The surface that the binder covered on its target, a coil containing protein, was a set of strands and their connecting loops, with aliphatic side chains lying among aromatic and charged ones. The binder was a 65-residue minibinder that met it with a strand, a loop and two helices. All structures and binding effects were predictions from modelled interfaces, not measurements.

Target sequence: MNIDKVETQTEHQEEMSALISANRMNESVDEFLAGLKVENEWNGEGLPPVGAIYTLDPNHDVELLCKYSSKYVVIGEMLPKERYNGVEVVIDTFAQRDRVFRKPETPQQREERERLECIKKMYIDGNVDGSKSDLLVFSIEGILANLYDAGYRKGVK

Starting binder: MSRNYVIIRFRSSKDKGGPSSETVKAIAEYLRKILRNYGDDLSPEEREAFSKEIKELEELYLDLN

This is the structural model for those sequences.
């Protein structure tokens, strides 16, 4: 086994963060198209079949190519292969039976997720006293002041 | 945080279209440990399916070598 045989999720997350970049694969057209055809056949429910491209919730940025799929184990290779040097990720599926497997986000889905995350952050930053037992009623002007103090600025266009 | 998976990482410079033999071997060993340690908690049908999976992985390992 390699030195990366079994690691904690934290160590894998750090490596994924260090290796993840917005780097599209430019493998051979035939190989890429074959992967897309299989992905289009998987409806996103249950376990990904061999050849499907998937992500592992809650991560949206690292795509995996399914290389083995069974009731108890799914093995995927991190994409693009050249960036991750053939790293394989194994998911034990018998213990949870849950739905960590997702179809990759479309650009529209990514944009919507990022928008909602931004709105959530703005809500948190603008609302410093959220306890109902000690409720301080903030005007809209007060919420906007809190956002301004947290550093939110509109572009001058 | 609830963990739903085991992450095993291998570095390989070659892609043959299937999983690496090292990954397959490690998973077969992992499943044998599960069967050995928790097999009595499995129904007979589950034990048989688990054993079949292990055999399939062991056969795949031999084919990759």
């Amino acid at each position: 086994m390699n030195i990366d045989k079994v690691e904690t999720q934290t160590e894998h997350q750090e490596e994924m963060s260090a290796l993840i970049s917005a780097n599209r694969m430019n493998e051979s057209v035939d190989e890429f198209l074959a992967g897309l055809k299989v992905e289009n056949e998987w409806n996103g429910e249950g376990l990904p079949p061999v050849g499907a491209i998937y992500t592992l919730d809650p991560n949206h940025d690292v795509e995996l190519l399914c290389k083995y799929s069974s009731k108890y184990v799914v093995i995927g290779e991190m994409l693009p292969k050249e960036r991750y040097n053939g790293v394989e990720v194994v998911i034990d599926t018998f213990a949870q039976r849950d739905r960590v497997f997702r179809k990759p986000e479309t650009p529209q889905q990514r944009e919507e997720r990022e928008r909602l995350e931004c709105i959530k952050k703005m809500y948190i930053d603008g609302n410093v006293d959220g306890s109902k037992s000690d409720l301080l009623v903030f005007s809209i002007e007060g919420i906007l002041a809190n956002l301004y103090d947290a550093g939110y600025r509109k572009g001058v266009k | 945080m609830s963990r739903n998976y085991v992450i095993i990482r291998f570095r390989s410079s070659k892609d043959k279209g299937g999983p690496s033999s090292e990954t397959v071997k490690a998973i077969a060993e992992y499943l044998r440990k599960i069967l050995r340690n928790y097999g009595d908690d499995l129904s007979p049908e589950e034990r048989e399916a688990f054993s079949k999976e292990i055999k399939e992985l062991e056969e795949l390992y031999l084919d990759l070598n």

The binder's strand lay against target V87 and I91, and its loop reached K67 and E88. Its first helix covered target V73, I75 and V90, and its second ran over Y68, Y72 and F94. Each mutant was made from the best design so far and compared with it.

The first mutant combined I8V and I34D. Binder I8, in the strand, grazed target E88, V89 and V90, while I34, in the first helix, had no steady contact. The mutant behaved as an improved binder in the prediction, and both substitutions were kept. V8 still made only light contact, and D34 sat near the like charge of target D92, so neither readily explained the gain. The pose shifted, however, bringing binder F10 onto target V87 and binder L42 onto target F94, which may have outweighed a lost hydrogen bond to target K67.

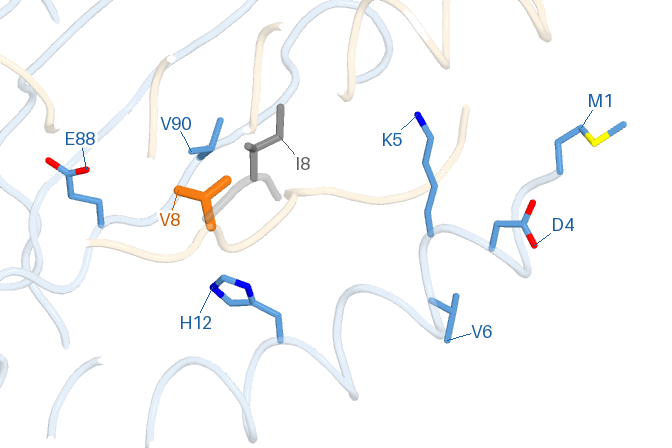
I8V near target E88 and V90, with the old side chain in gray, the new one in orange and target residues in blue. Here and below, any dashes link polar atoms that lie close in one sampled model; some don't hold up in repeat predictions, and the text doesn't count them.

T23S altered a first-helix threonine that rested on target I75 and E88 and hydrogen-bonded to the latter. Once it was introduced, the predicted interaction strengthened, and it was carried forward. Serine kept the hydrogen bond and the I75 contact, while binder R9 replaced F10 against target V87. Losing a methyl group may have let the helix settle more comfortably.

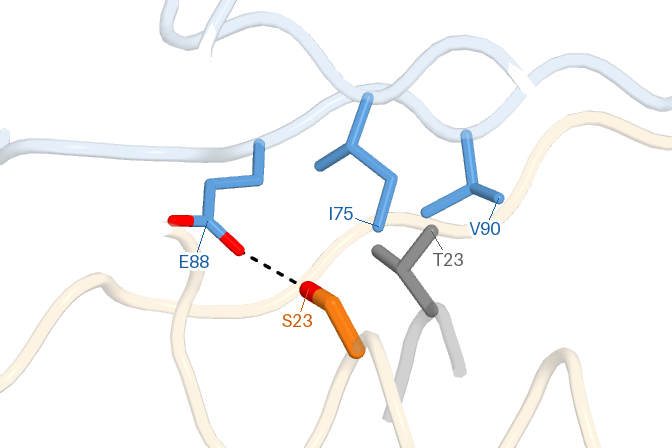
T23S beside target I75, E88 and V90.

F50H and L57R changed the second helix, where F50 lay against target Y72 and F94, and L57 against target Y68. The computed verdict was strongly detrimental. No reliable bound arrangement emerged. Both substitutions put polar groups where hydrophobic ones had covered aromatic rings, and either could have been responsible.

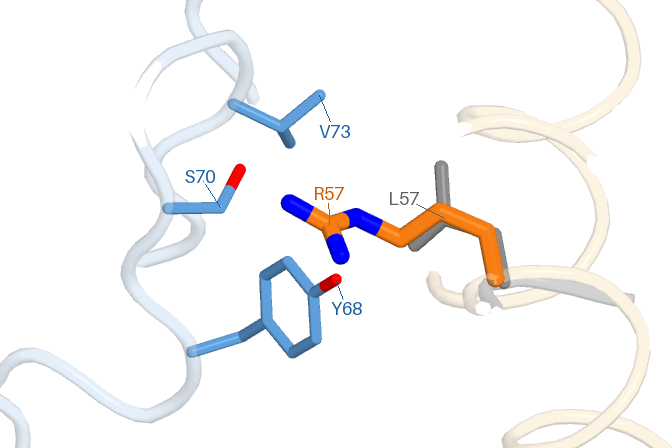
L57R laid onto the earlier pose, with target Y68, S70 and V73.

The next mutant paired N4S, at a loop residue that brushed target D92, with R9N, at a strand residue resting on target V87. Adding them was expected to make binding little different, and they were not kept. In a shifted pose, S4 lightly touched target D92 and Q96, and N9 target G86 and V87. Arginine's packing was apparently dispensable.

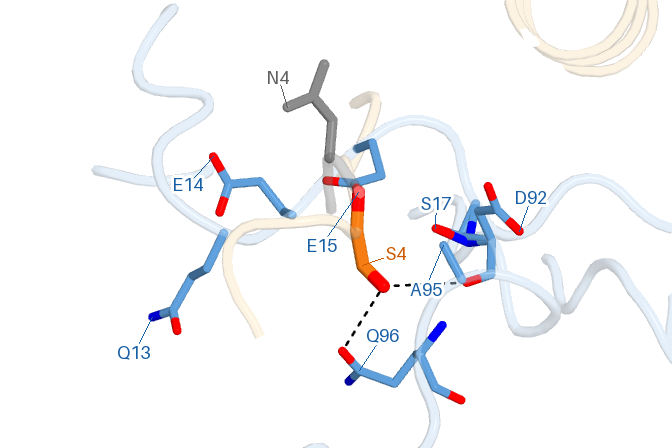
N4S near target D92, A95 and Q96, with the old binder laid onto the new pose.

L60H replaced a second-helix leucine that leaned on target Y68. In the model, this mutant behaved as a severely compromised binder. It could not be placed with confidence, possibly because the polar imidazole was a poor replacement for leucine against the tyrosine ring.

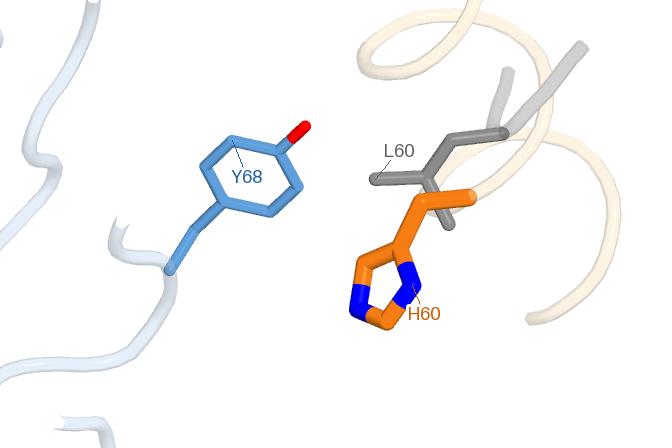
L60H beside target Y68.

K14N and Y30A changed a loop lysine that grazed target K81 and a first-helix tyrosine that lay against target D92. With both introduced, the predicted interaction persisted essentially unaltered, and the pair was set aside. Neither new residue made steady contact, and binder Y5 left target I91. The large ring at position 30 thus seemed to contribute little.

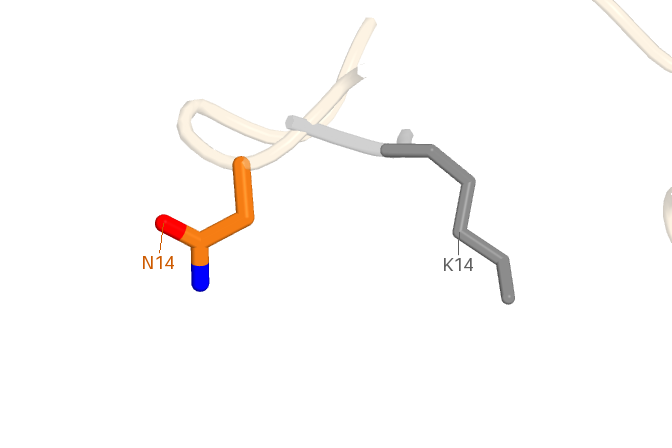
K14N with the old binder laid onto the new pose and no target residue close enough to draw.

E53V replaced a second-helix glutamate that hydrogen-bonded to target Y68 and S70 and rested on Y72. The prediction judged it highly detrimental. No dependable pose was found. Valine's side chain cannot form those bonds, and its branching suits helices poorly, so both effects probably counted against it.

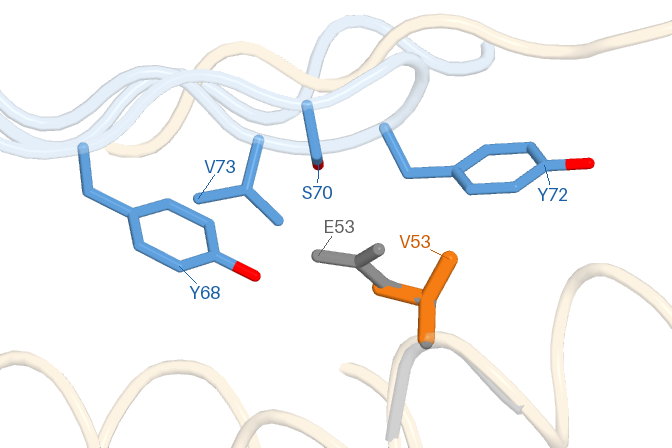
E53V laid onto the earlier pose, among target Y68, S70, Y72 and V73.

G17Q was made together with L60I. The backbone of binder G17, in the loop, hydrogen-bonded to target K67, and binder L60 contacted target Y68. Adding the pair was predicted to make binding weaker. The pose shifted, and I60 still met Y68, but Q17 only brushed K67. The lost bond was a plausible cause, although isoleucine's different shape could also have mattered.

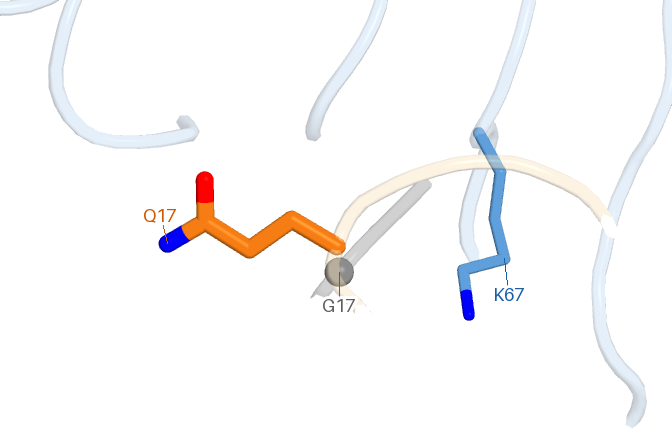
G17Q beside target K67.

Y30M and E53N revisited the tyrosine on target D92 and the glutamate bonded to target Y68 and S70. The modelled mutant behaved as an improved binder and became the best design so far. N53 kept both hydrogen bonds and added one to the backbone of target Y72. M30 only grazed D92, while the shifted pose brought binder I27 onto that residue and binder L31 onto target V73. An amide can donate hydrogen bonds as well as accept them, which may have helped, but neither substitution was tested alone.

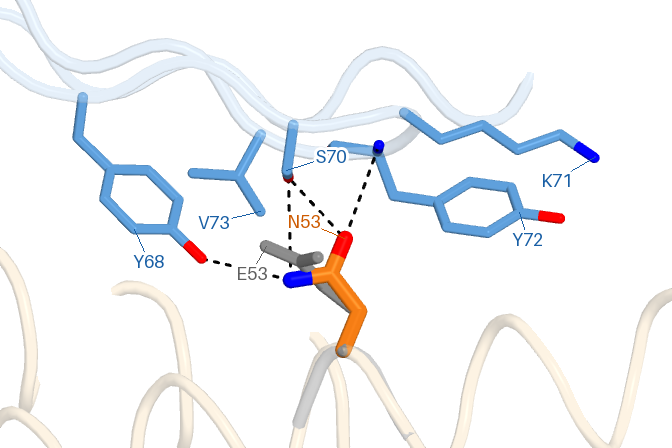
E53N among target Y68, S70 and Y72, with the old binder laid onto the new pose.

P19S changed the loop proline that sat against target K67 and I75. Once serine was introduced, the computed interaction weakened sharply. The binder had no trustworthy placement. Proline probably supplied both a nonpolar contact and a restraint on the loop's shape, and serine offers little of either.

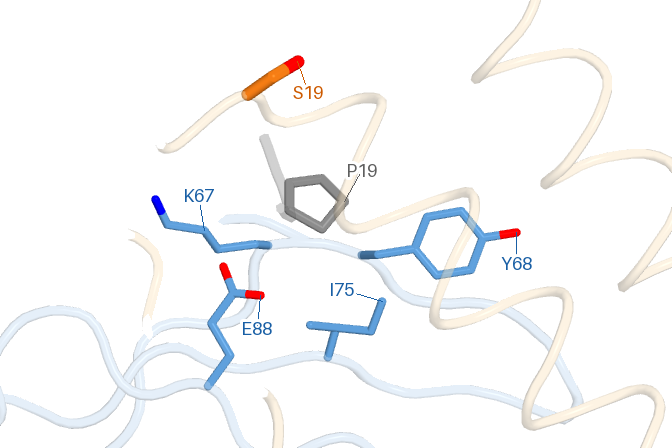
P19S laid onto the earlier pose, with target K67, Y68, I75 and E88.

S23Y and A49M enlarged two small residues. Binder S23 touched target I75 and bonded to E88, while binder A49, in the second helix, skimmed target Y72. The predicted effect was strongly detrimental. No reliable complex resulted. Tyrosine may have crowded the space that serine occupied, though methionine's share could not be separated.

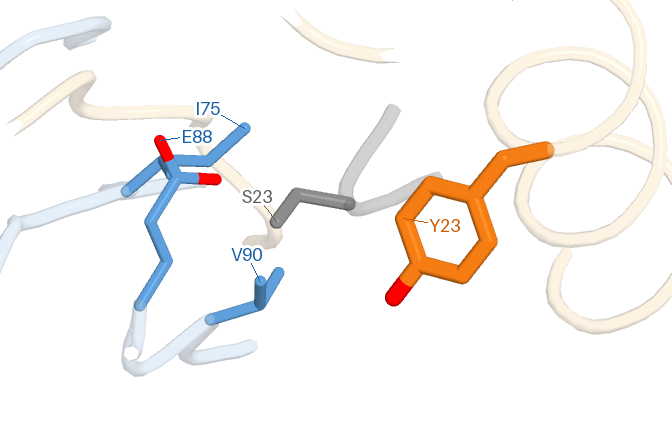
S23Y laid onto the earlier pose, with target I75, E88 and V90.

S23Q and N53I changed the serine bonded to target E88 and the asparagine bonded to target Y68, S70 and Y72. Adding them was expected to make binding much weaker. The pose was uncertain. Isoleucine, like valine before it, lacked side-chain hydrogen bonding, and glutamine may have been too long for position 23; either might have sufficed.

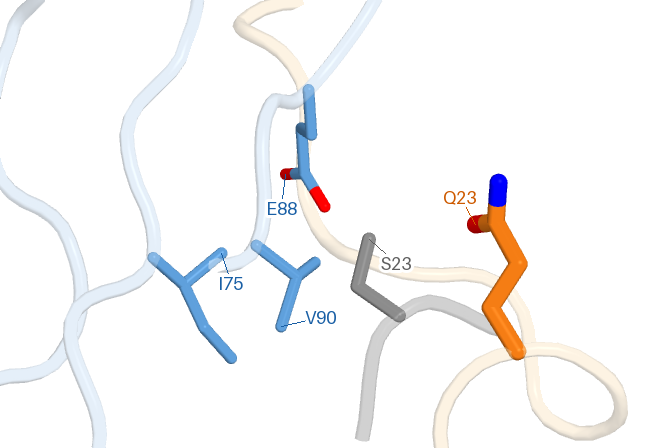
S23Q laid onto the earlier pose, with target I75, E88 and V90.

L57Y exchanged a leucine lying on target Y68 for an aromatic residue. The mutant was predicted to behave as a badly compromised binder, with no well-defined pose. Taken with the mutant containing L57R, this suggested that the site suited a compact aliphatic group better than a larger, more polar one.

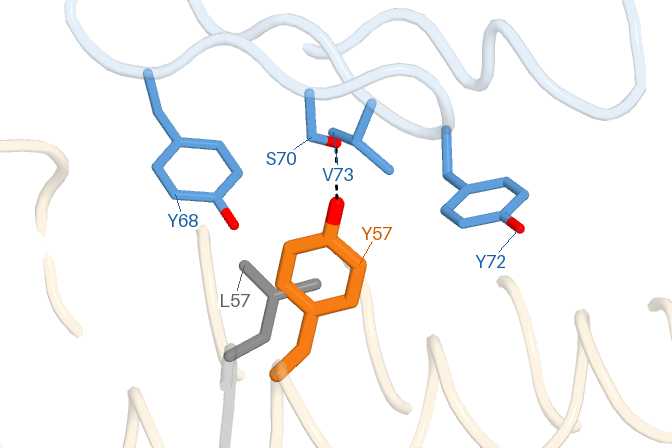
L57Y beside target Y68, S70, Y72 and V73.

A49F replaced the alanine that just reached target Y72. With phenylalanine in place, the modelled interaction weakened greatly. No confident placement remained, and alanine's slight contact did not explain the loss. There may have been little room here, which would also fit the mutant containing A49M.

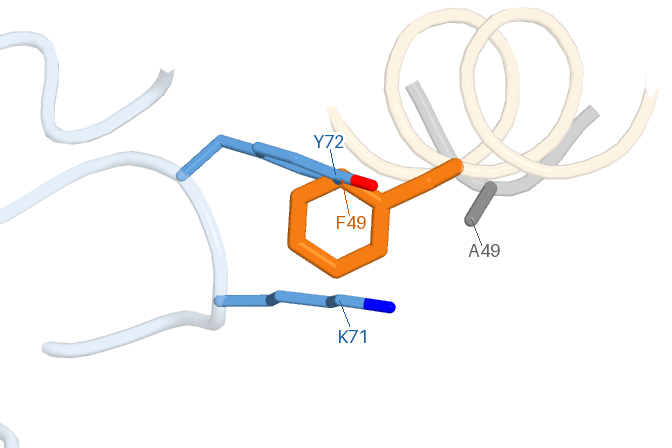
A49F laid onto the earlier pose, with target K71 and Y72.

S23T restored the original threonine where serine met target I75 and E88. The computed verdict was severely detrimental, and the binder could not be positioned reliably. The direction agreed with the earlier T23S result, but threonine had then been compatible with a bound pose. The intervening substitutions may have left less room for its methyl group.

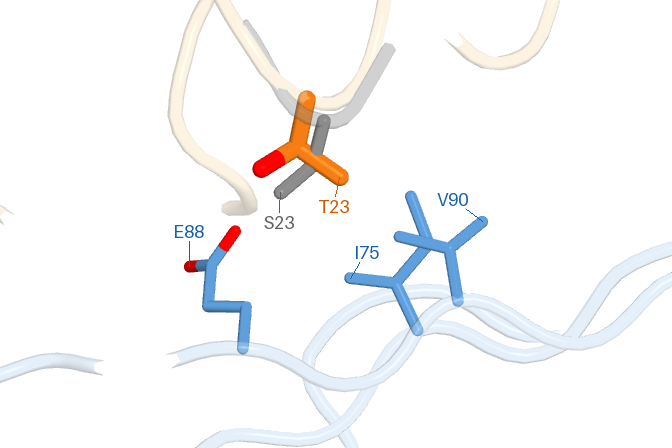
S23T laid onto the earlier pose, with target I75, E88 and V90.

E46M altered a second-helix glutamate in marginal contact with target Y72. Adding it was predicted to make binding far weaker. No dependable pose emerged, and the contacts offered no explanation for so large an effect.

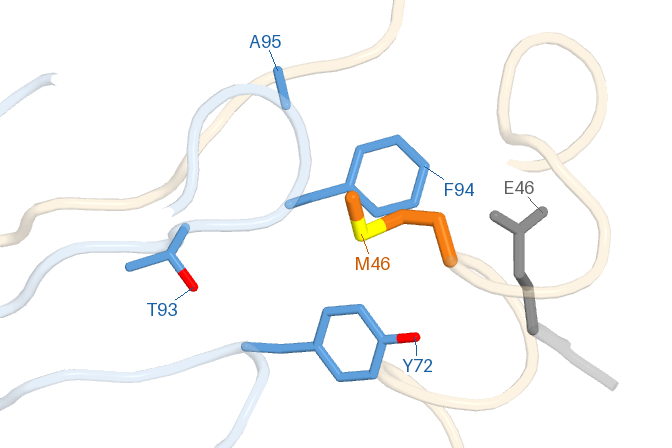
E46M laid onto the earlier pose, with target Y72, T93, F94 and A95.

I27A shortened a first-helix residue that pressed on target V73, V90 and D92. In the prediction, the mutant behaved as a greatly improved binder, and it became the best design so far. Alanine retained only the V73 contact. Elsewhere, however, binder F10 gained a backbone hydrogen bond with target G86, binder D15 formed a salt bridge with target K81, and binder S23 packed against target E88. Isoleucine may have acted as a wedge, making contacts of its own while holding other parts of the binder away.

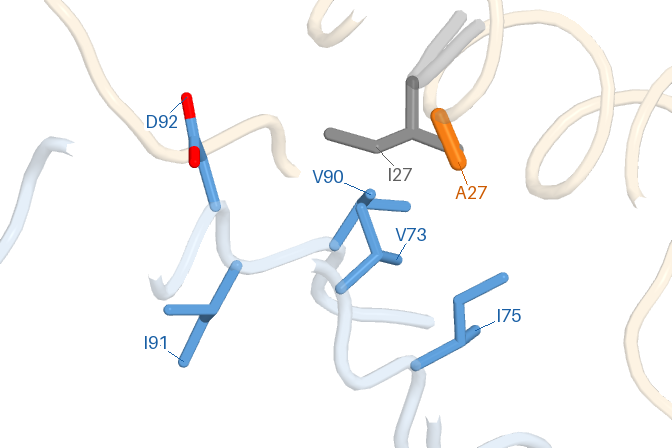
I27A among target V73, I75, V90 and D92.

Y5I replaced the strand tyrosine resting on target I91. After its introduction, the predicted interaction stayed about the same, and it was not retained. Isoleucine covered the same residue, suggesting that nonpolar surface served here with or without a ring.

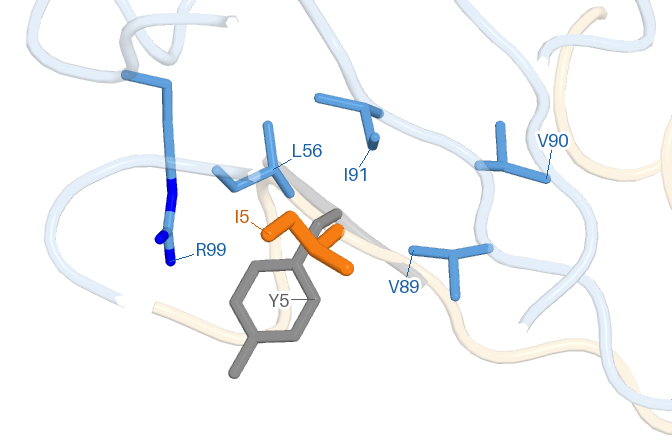
Y5I near target V89, V90, I91 and R99.

G17D put a negative charge at the loop glycine, which by now only grazed target K67. The computed verdict was inconsequential, and glycine stayed. D17 also made only slight contact with K67. Binder K16 gained a backbone hydrogen bond to that lysine while binder D15 lost its salt bridge to target K81, changes that may have cancelled.

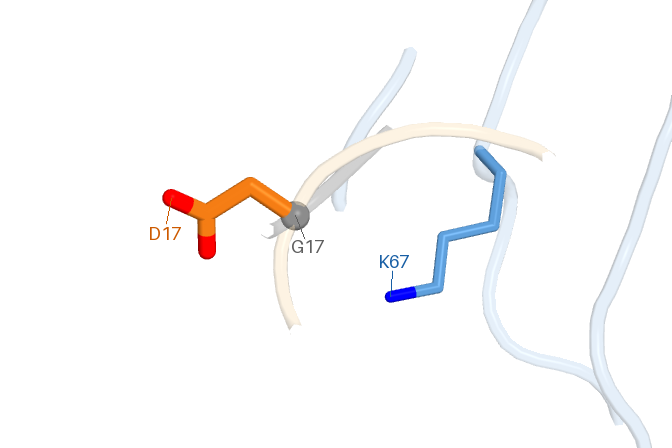
G17D beside target K67.

The best design overall was therefore the one reached with I27A. It carried I8V, T23S, I27A, Y30M, I34D and E53N, had a confidently modelled interface, and was predicted to bind far better than the starting design.

Final binder: MSRNYVIVRFRSSKDKGGPSSESVKAAAEMLRKDLRNYGDDLSPEEREAFSKNIKELEELYLDLN

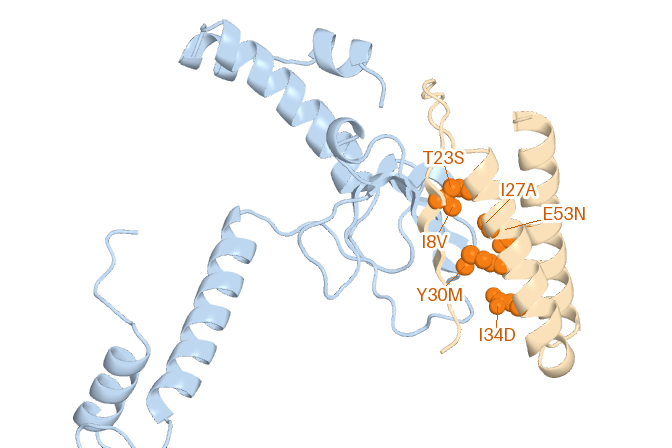
The final complex, with the target in pale blue, the binder in pale orange and the side chains that differ from the start as orange spheres.

For this target, the predictions favored a binder whose backbone at positions 4, 6, 8 and 10 paired with target D92, V90, E88 and G86, while the side chains at binder positions 4, 5 and 9 tolerated change. In the loop, they favored proline at 19 against target K67 and I75. The first helix did best with small residues facing the target: serine at 23 to bond with target E88, and alanine at 27 over target V73. On the second helix, they favored a hydrogen-bonding residue such as asparagine at 53, leucines at 57 and 60 against target Y68, and probably phenylalanine at 50 against target Y72 and F94. They argued against extra bulk at binder positions 23, 27 and 49, a nonpolar residue at 53, larger or polar replacements for the two leucines, and methionine in place of E46.